# Antibody Fv mutants against a Methanobacteriaceae DUF1232 protein

The target is a DUF1232 domain-containing protein from Methanobacteriaceae: MEVDFKDYYDTLVNNLNCFEGEYDSFIDYGPSLYKLLCDCLNSKQLSSGLRLNISAAIAYYVVPMDIIPEQVFGPYGYIDDIYISVYVLRKVVNQYGYDFLQDLWTDDESIEDVLNTCFEESVKILQDQVDDILSYVGLID

The starting Fv, numbered sequentially along each chain: VH: QVQLVQSGAEVKKPGSSVKVSCKASGGTFSKYDYHWVRQAPGQGLEWIGRIRLRRGKINYNQKFKGRATITADKSTSTAYMELSSLRSEDTAVYYCARPGTWASLLLGYWGQGTLVTVSS VL: QIQLTQSPSSLSASVGDRVTITCSASSSVFFLYWYQQKPGKAPKAWIYYTNNLASGVPSRFSGSGSGTDYTLTISSLQPEDFATYYCQQIGGYSRTFGGGTKVEIK

Here is the predicted structure of the unmutated complex.
């Protein structure tokens, strides 16, 4: 079986489309943030440190983690992926500005508004677990 | 200022249909979910369904699947809920509701309600 | 469909009392939501993600719980708190509401 970035993006989108229940609207950005991370990784401008951080965020989408305490099914499984993505993308903004991301971003919304909202909502849900998640993926310490 | 204004009260015969409208103002209409919740006299709240305009996805409470139809018209910023094959137990106040922010499922804004009375 | 059972269905309390309302789910949920409704009015959003207060909700309100068992607590009841409180869950295939708890003056 062969899987590339396009196939996994489509998988993430299809999981949302096929889910019969409700989920928080910010979770709709899970696949879009994955795509943005991949587009960032293809950029020639990024420093090697940020490229490593972006790669960690992409890998977290693809490989389920056992250390996350919640048994989340369907779209709720995207919440920690979204948090990690926003954490990394904020580092990109700190170094290159929002315009760098906005130029890659394909949705109509402001990437600044998306990052801020996704950060706020994911932190409200994950609470004290955020440091454990970041430590597990190697983004702190 | 966010406001949801619903169509007026209706009296219907059993077996007919009703279509309730909900005009939204104070925000970008297509950014939000629009929900329908009903409350029979002296009873609790019952969720009918919602439309997520950002993705064009509609979800129904299984109880209403086949009878309820939720639609929206972006040009008039209006959501609609149609309930067919009406029975006396469908007599209720029908509310439209929207999340307070585009990001969450918390229904922060509610319409004034539309009383639908089903009687012969 | 997940059923929510609220307890009690009604209660009488005095201003200043501590009030606790429970909401039990038929199967595990991740988050619980609460709405306040006064007679003749639409519900108002009150508590979300189990323990986050909606905008404008006084700090005397709190929410807690996990799994199947959740509570709404009012630490010191005020005259404006006399209303019906509904819990809501969003898991499974549809939203469901509890039957409501009416809080009345004693």
């Amino acid at each position: 079986m062969e899987v590339d970035f396009k196939d996994y993006y489509d998988t993430l989108v299809n999981n949302l489309n096929c889910f019969e229940g409700e989920y928080d609207s910010f979770i709709d950005y899970g696949p879009s943030l994955y795509k943005l991370l991949c587009d960032c990784l293809n950029s020639k401008q990024l420093s090697s440190g940020l490229r490593l951080n972006i790669s960690a965020a992409i890998a977290y989408y693809v490989v389920p983690m056992d250390i996350i305490p919640e048994q989340v099914f369907g779209p709720y499984g995207y919440i920690d992926d979204i948090y990690i993505s926003v954490y990394v993308l904020r580092k990109v903004v700190n170094q290159y500005g929002y315009d760098f991301l906005q130029d890659l971003w394909t949705d109509d919304e402001s990437i600044e508004d998306v990052l801020n909202t996704c950060f706020e909502e994911s932190v409200k849900i994950l609470q004290d677990q955020v440091d454990d998640i970041l430590s597990y993926v190697g983004l702190i310490d | 200022q966010v406001q949801l204004v619903q169509s007026g009260a209706e009296v219907k015969k059993p077996g007919s249909s009703v279509k309730v409208s909900c005009k939204a103002s104070g925000g970008t209409f297509s950014k939000y979910d629009y929900h329908w919740v009903r409350q029979a006299p002296g009873q609790g709240l019952e969720w009918i369904g919602r439309i997520r305009l950002r993705r064009g996805k509609i979800n129904y409470n299984q109880k209403f699947k086949g009878r309820a139809t939720i639609t929206a018209d972006k040009s008039t910023s209006t959501a609609y809920m149609e309930l067919s094959s009406l029975r006396s137990e469908d007599t209720a106040v029908y509310y439209c509701a929207r999340p307070g922010t585009w990001a969450s499922l918390l229904l922060g804004y509610w319409g004034q309600g539309t009383l639908v009375t089903v009687s012969s | 469909q997940i059923q929510l059972t609220q307890s009690p269905s009604s209660l009488s309390a005095s201003v200043g009392d501590r009030v606790t309302i429970t909401c039990s789910a038929s199967s595990s949920v991740f988050f619980l939501y609460w709405y306040q409704q006064k007679p003749g009015k639409a519900p108002k959003a009150w508590i979300y993600y189990t323990n986050n207060l909606a905008s404008g909700v006084p700090s005397r309100f709190s929410g807690s719980g996990s799994g199947t068992d959740y509570t709404l607590t009012i630490s010191s009841l005020q005259p404006e708190d006399f209303a019906t409180y509904y819990c809501q869950q969003i898991g499974g295939y549809s939203r469901t509401f509890g039957g409501g708890t009416k809080v009345e003056i004693k």

All structures and binding effects described here are computed predictions, and none has been measured.

## Around target Glu22 and Asp28

Light p.Arg95Ile is predicted to improve binding over the starting Fv and becomes the current lead. This CDR-L3 position gives up a salt bridge to target Glu22 but still rests against it. Heavy Asn59 gains a hydrogen bond to that glutamate and light Tyr33 gains one to target Asp24, while heavy Lys57 loses one to the backbone of target Phe19. Since heavy Arg50 already pairs with the glutamate, a second arginine may be less useful than a compact side chain that lets its neighbours settle.

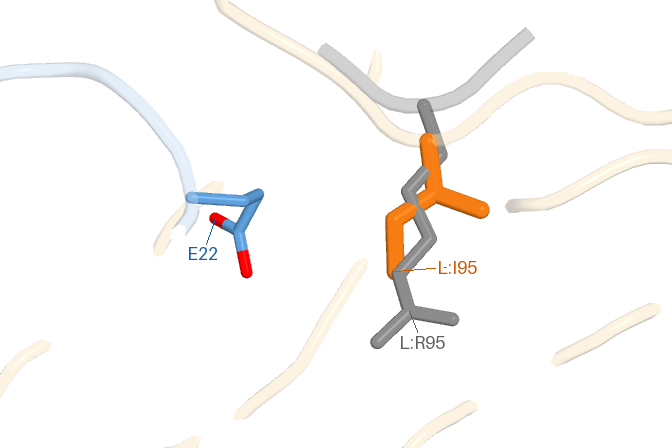
Light p.Arg95Ile beside target Glu22, with the old side chain gray, the new one orange and the target blue. In every panel, a dashed line is a polar contact in that particular model; the discussion ignores those that don't recur across predictions.

With heavy p.Asn59Tyr, predicted affinity falls, so asparagine stays. In CDR-H2 its amide hydrogen-bonds to target Glu22, whereas the ring lies against target Glu20 and Gly21. That new surface apparently cannot repay the loss of a short, well-placed donor.

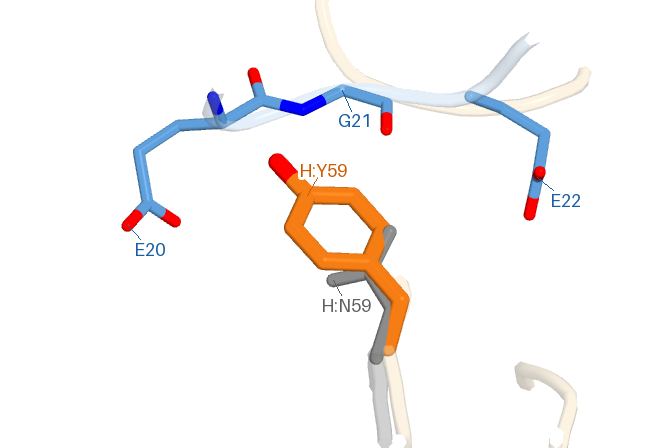
Heavy p.Asn59Tyr with target Glu20, Gly21 and Glu22.

Heavy p.Arg52Gln + light p.Ile95Phe is expected to be a far weaker binder and is dropped. In the current lead, heavy Arg52 of CDR-H2 forms a salt bridge with target Asp28 and hydrogen-bonds to target Ser25 and the Tyr23 backbone, while light Ile95 touches target Glu22. The mutant cannot be placed reliably on the target. Lost charge, crowding by the ring or both could be responsible.

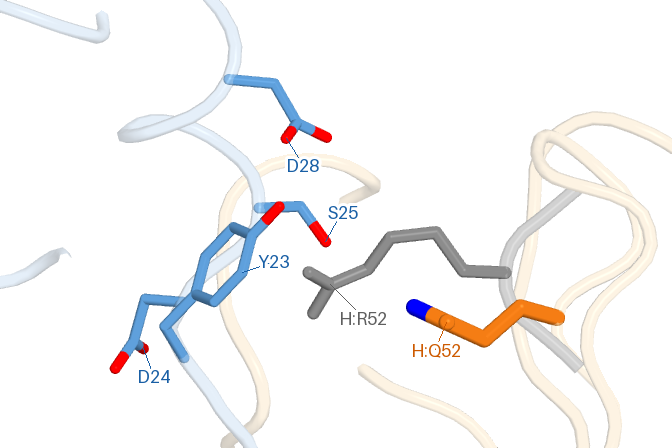
Heavy p.Arg52Gln with target Tyr23, Asp24, Ser25 and Asp28.

## The light-chain loops and CDR-H3

Light p.Gly92Leu is predicted to be harmless but offers no gain, and is not kept. The CDR-L3 glycine only grazes target Gly21 and Glu22, while leucine reaches target Phe19 and Phe73. The contacts do not explain why this added hydrophobic packing brings no benefit.

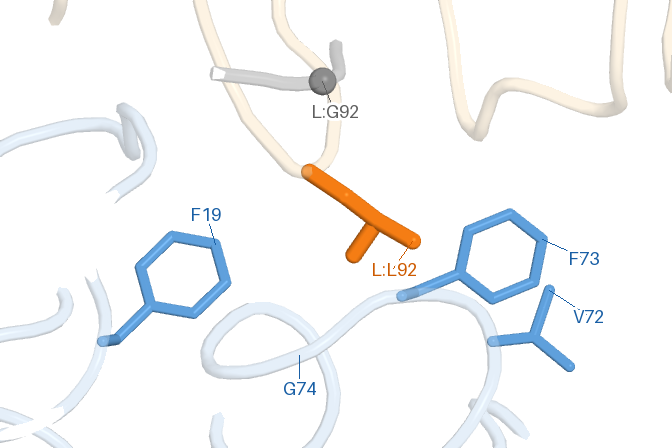
Light p.Gly92Leu near target Phe19, Val72, Phe73 and Gly74.

Light p.Phe31Leu raises predicted affinity and joins the current lead. Both side chains sit against target Tyr76 and Ile125 from CDR-L1, so the partners alone do not account for the gain. The smaller, branched leucine may fit this hydrophobic patch more comfortably.

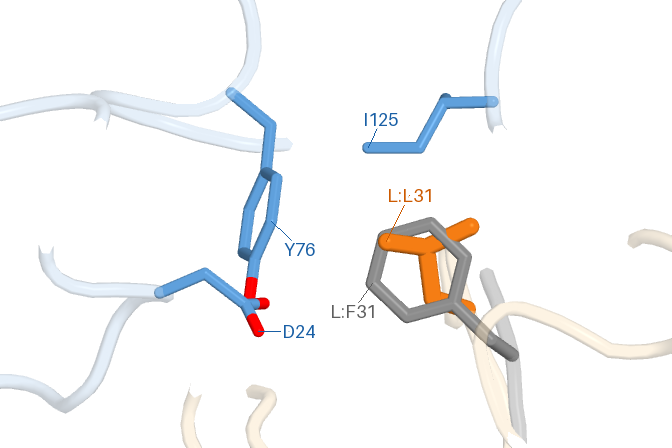
Light p.Phe31Leu with target Asp24, Tyr76 and Ile125.

Heavy p.Ser104Phe is predicted to impair binding severely and is set aside. The CDR-H3 serine lies just within reach of target Asp24, Ser25 and Glu121, and with phenylalanine the model finds no dependable binding arrangement. A large nonpolar ring probably suits neither the space nor the acidic surroundings.

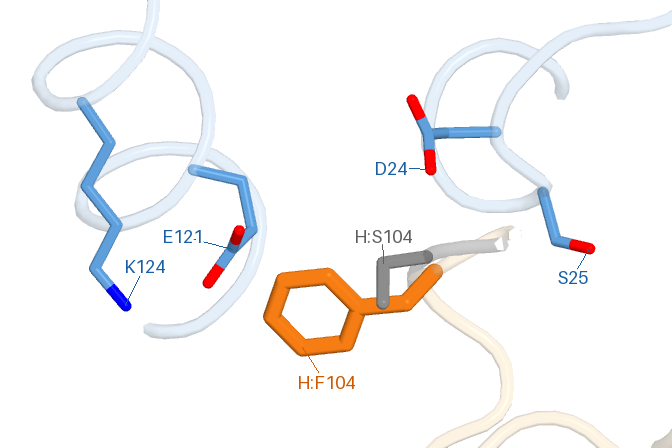
Heavy p.Ser104Phe among target Asp24, Ser25, Glu121 and Lys124.

Light p.Ser28Tyr + light p.Gly92Ala leaves predicted affinity about level, and neither change is retained. In CDR-L1, serine skims target Phe73, whereas tyrosine lies along target Pro69, Gln71 and Val72. The alanine remains marginal, although neighbouring light Gly91 gains a backbone hydrogen bond to target Glu22. Extra contact along this edge seems to count for little.

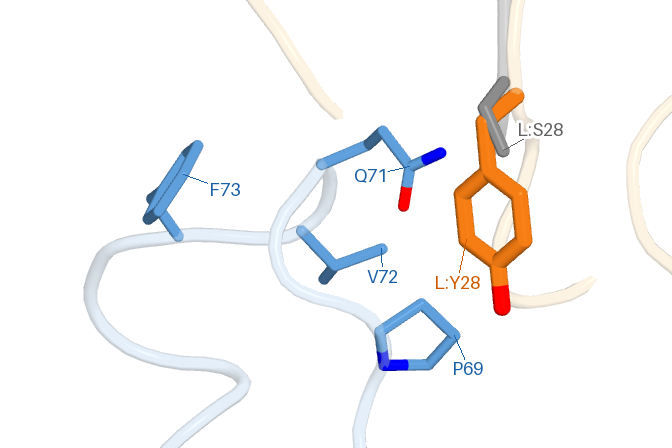
Light p.Ser28Tyr beside target Pro69, Gln71, Val72 and Phe73.

Light p.Leu31Ala is expected to give a weaker binder, so leucine remains. Alanine no longer reaches target Tyr76 or Ile125, and CDR-L2 loses packing against target Glu121 and Lys124. New contacts from light Phe30 to target Ile79 and from light Tyr93 to the target Glu22 backbone appear not to compensate. Taken with phenylalanine, this suggests that the patch prefers a medium-sized hydrophobic side chain.

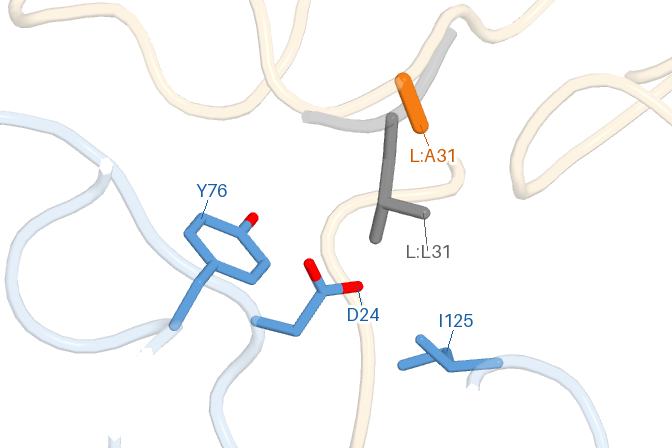
Light p.Leu31Ala with target Asp24, Tyr76 and Ile125.

## Around target Asp28 and Glu121

Heavy p.Arg55Met + light p.Tyr48Trp is predicted to be harmful and is not carried forward. In CDR-H2, methionine touches target Asp28 but lacks arginine's salt bridge to it and the hydrogen bonds to target Asn17 and Tyr23. In the light framework, tryptophan lies against target Glu121 and Lys124 without tyrosine's hydrogen bond to the lysine. Light Phe30 also picks up target Ile79. Both changes trade polar bonds for packing, and either could carry the cost.

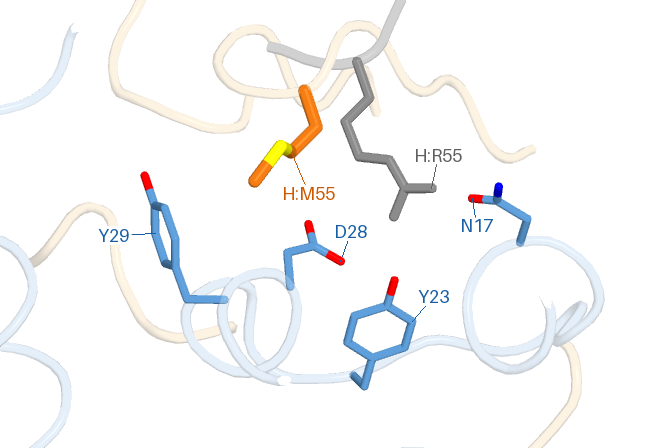
Heavy p.Arg55Met with target Asn17, Tyr23, Asp28 and Tyr29.

Heavy p.Ser104Asn is predicted to be helpful and enters the current lead. Where serine makes only glancing contact, asparagine rests on target Asp24 and hydrogen-bonds to target Glu121. Its amide seems long enough to reach the carboxylate while avoiding the nonpolar bulk of phenylalanine.

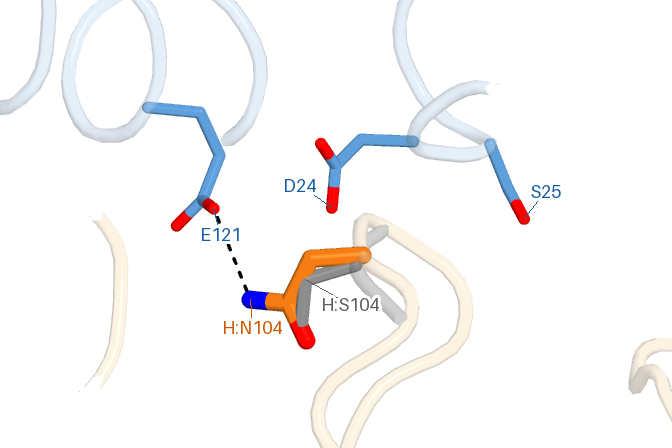
Heavy p.Ser104Asn among target Asp24, Ser25 and Glu121.

Predicted affinity hardly moves with heavy p.Arg54Ser, and the current lead keeps arginine. The change removes a CDR-H2 salt bridge to target Asp28 and packing against target Tyr29. Heavy Lys31 also loses its salt bridge to target Glu109, while CDR-L3 gains contact with target Gly21 and Tyr23. This arginine may be dispensable because heavy Arg52 and Arg55 already engage the same aspartate.

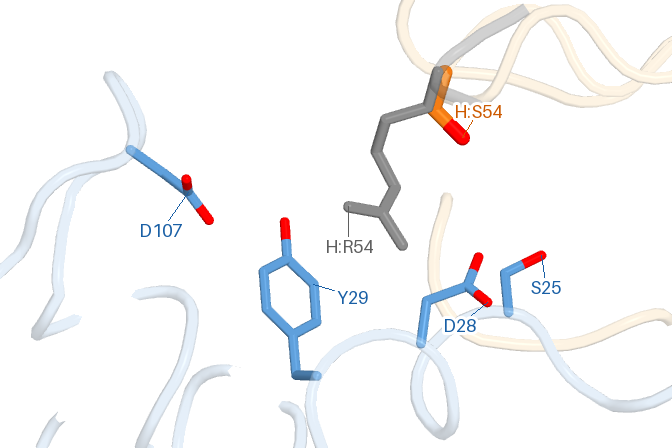
Heavy p.Arg54Ser near target Ser25, Asp28, Tyr29 and Asp107.

## Across the light-chain face

Light p.Val29Ile + light p.Gly92Asp is expected to bind about as well as the current lead, which stands. At light position 29, either side chain merely brushes target Phe73. The aspartate forms a backbone-to-backbone hydrogen bond with target Gly21, and the heavy Trp102 backbone gains a bond to target Ser25. The new carboxylate itself finds no partner, which may be why it adds little.

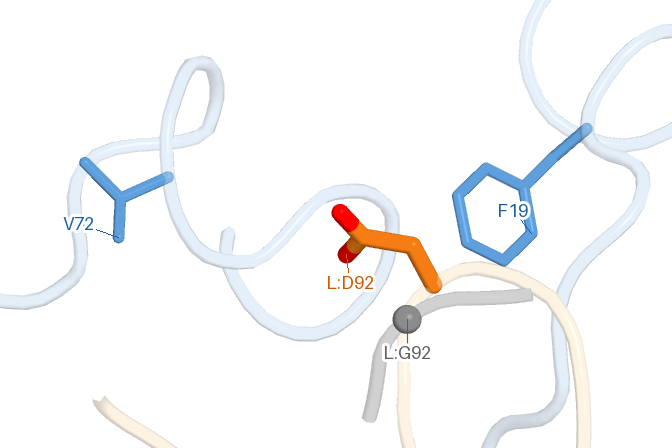
Light p.Gly92Asp near target Phe19 and Val72.

Light p.Asn52Tyr is predicted to be neutral and is not adopted. Either CDR-L2 side chain leans on target Lys124, but with tyrosine there, light Tyr48 loses its own packing against the lysine. One contact may simply substitute for another.

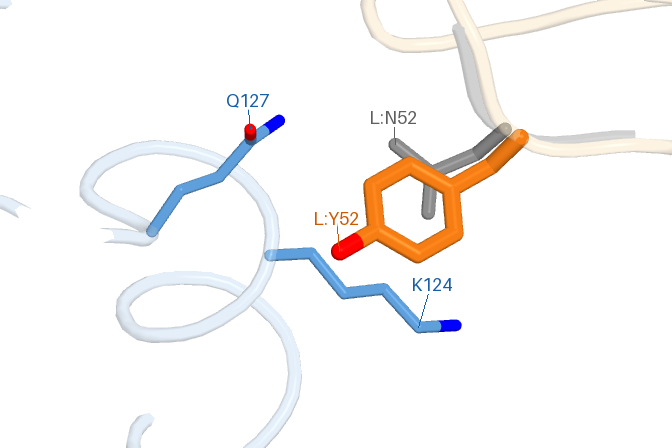
Light p.Asn52Tyr beside target Lys124 and Gln127.

For heavy p.Asn59Gln + light p.Tyr49Lys, predicted affinity falls sharply, and both changes are discarded. Glutamine keeps the hydrogen bond to the target Glu20 backbone but loses the one to target Glu22. In CDR-L2, tyrosine spans target Asp24, Glu121, Lys124 and Ile125 and hydrogen-bonds to that glutamate. Lysine forms salt bridges with both acids, yet retains only the packing against target Ile125. Heavy Lys31 also parts from target Glu109, and light Asn52 from target Lys124. The two changes cannot be separated, but the new charge pairs apparently fail to cover these losses.

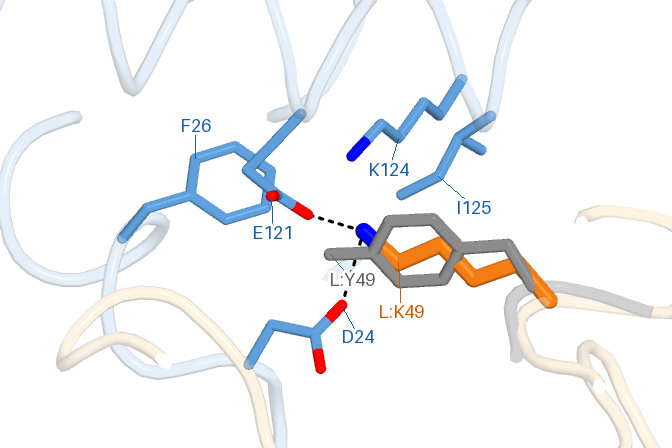
Light p.Tyr49Lys with target Asp24, Phe26, Glu121, Lys124 and Ile125.

Light p.Ser28Thr is predicted to be harmless, with no advantage that would carry it forward. Threonine's extra methyl turns a faint touch on target Phe73 into closer packing, again suggesting that this edge contributes little.

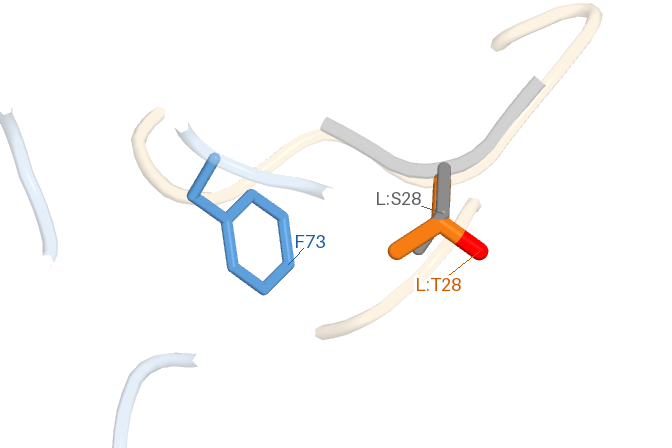
Light p.Ser28Thr beside target Phe73.

## The CDR3 loops at target Asp24 to Phe26

Light p.Asn52Gln + light p.Ile90His is expected to be a stronger binder and becomes the current lead. Glutamine lies against target Lys124 as asparagine does. In CDR-L3, histidine preserves isoleucine's contact with target Glu22 and adds hydrogen bonds to target Asp24 and Tyr76. A ring that both packs and bonds plausibly suits this polar spot, though neither change is tested alone and the gain belongs to the pair.

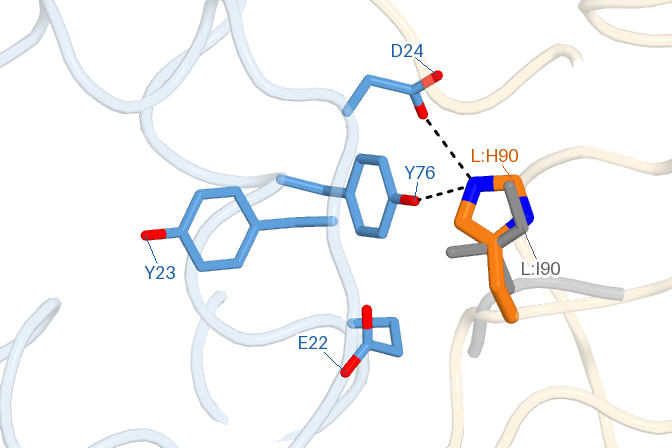
Light p.Ile90His with target Glu22, Tyr23, Asp24 and Tyr76.

Heavy p.Ala103Leu is predicted to be very harmful, so alanine stays. The CDR-H3 backbone still hydrogen-bonds to the backbone of target Ser25 and Phe26, but the side chain moves from target Glu121 to target Phe26 and Thr117. Heavy Trp102 loses its packing against that phenylalanine, heavy Arg52 its salt bridge to target Asp28, and heavy Arg54 its packing against target Tyr29. The larger side chain probably displaces its neighbours.

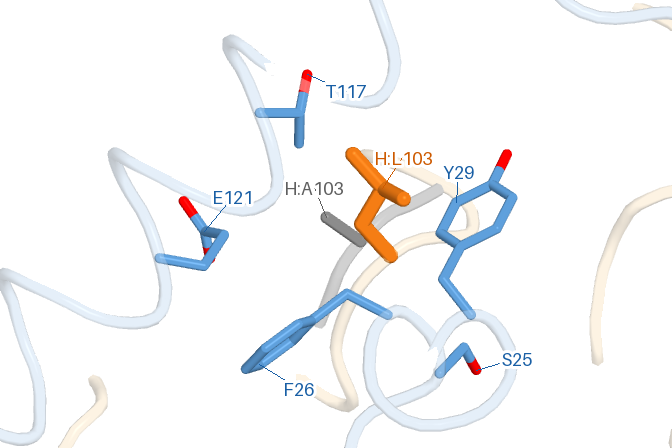
Heavy p.Ala103Leu among target Ser25, Phe26, Tyr29, Thr117 and Glu121.

## The whole interface

The best design overall carries heavy p.Ser104Asn + light p.Phe31Leu + light p.Asn52Gln + light p.Ile90His + light p.Arg95Ile. It is expected to be a far stronger binder than the starting Fv, and its interface is modelled with confidence.

Its sequence: VH: QVQLVQSGAEVKKPGSSVKVSCKASGGTFSKYDYHWVRQAPGQGLEWIGRIRLRRGKINYNQKFKGRATITADKSTSTAYMELSSLRSEDTAVYYCARPGTWANLLLGYWGQGTLVTVSS VL: QIQLTQSPSSLSASVGDRVTITCSASSSVFLLYWYQQKPGKAPKAWIYYTNQLASGVPSRFSGSGSGTDYTLTISSLQPEDFATYYCQQHGGYSITFGGGTKVEIK

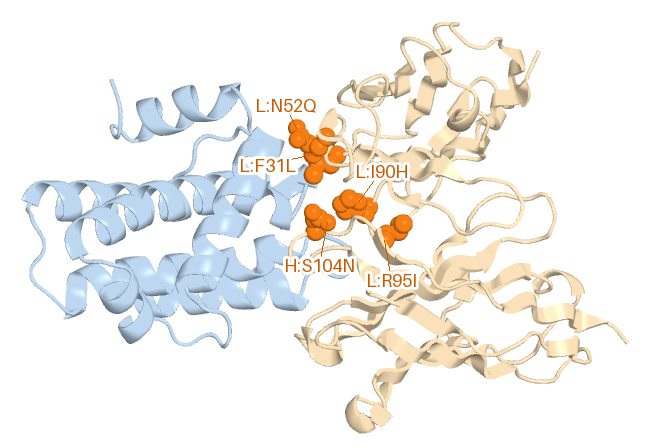
The final complex, with the target pale blue, the binder pale orange and the side chains that differ from the start as orange spheres.

The predictions favor a binder that surrounds the target's acidic stretch from Glu22 to Asp28 with well-placed polar groups. Heavy Arg50 and Asn59 hold target Glu22, with isoleucine preferred to another arginine at light 95. Heavy Arg52 and Arg55 pair with target Asp28, while heavy Asn104 and light Tyr33, Tyr49 and His90 supply hydrogen bonds to target Asp24 or Glu121.

For packing, they favor a small residue at heavy 103, leaving heavy Trp102 against target Phe26, and a medium hydrophobic one at light 31 against target Tyr76 and Ile125. Light 28, 29, 52 and 92 and heavy 54 tolerate the changes tried. The predictions argue against bulky side chains at heavy 59, 103 and 104 and against trimming light 31 to alanine. Less certainly, since these changes come only in pairs, they also discourage replacing heavy Arg52 or Arg55, or light Tyr48 or Tyr49.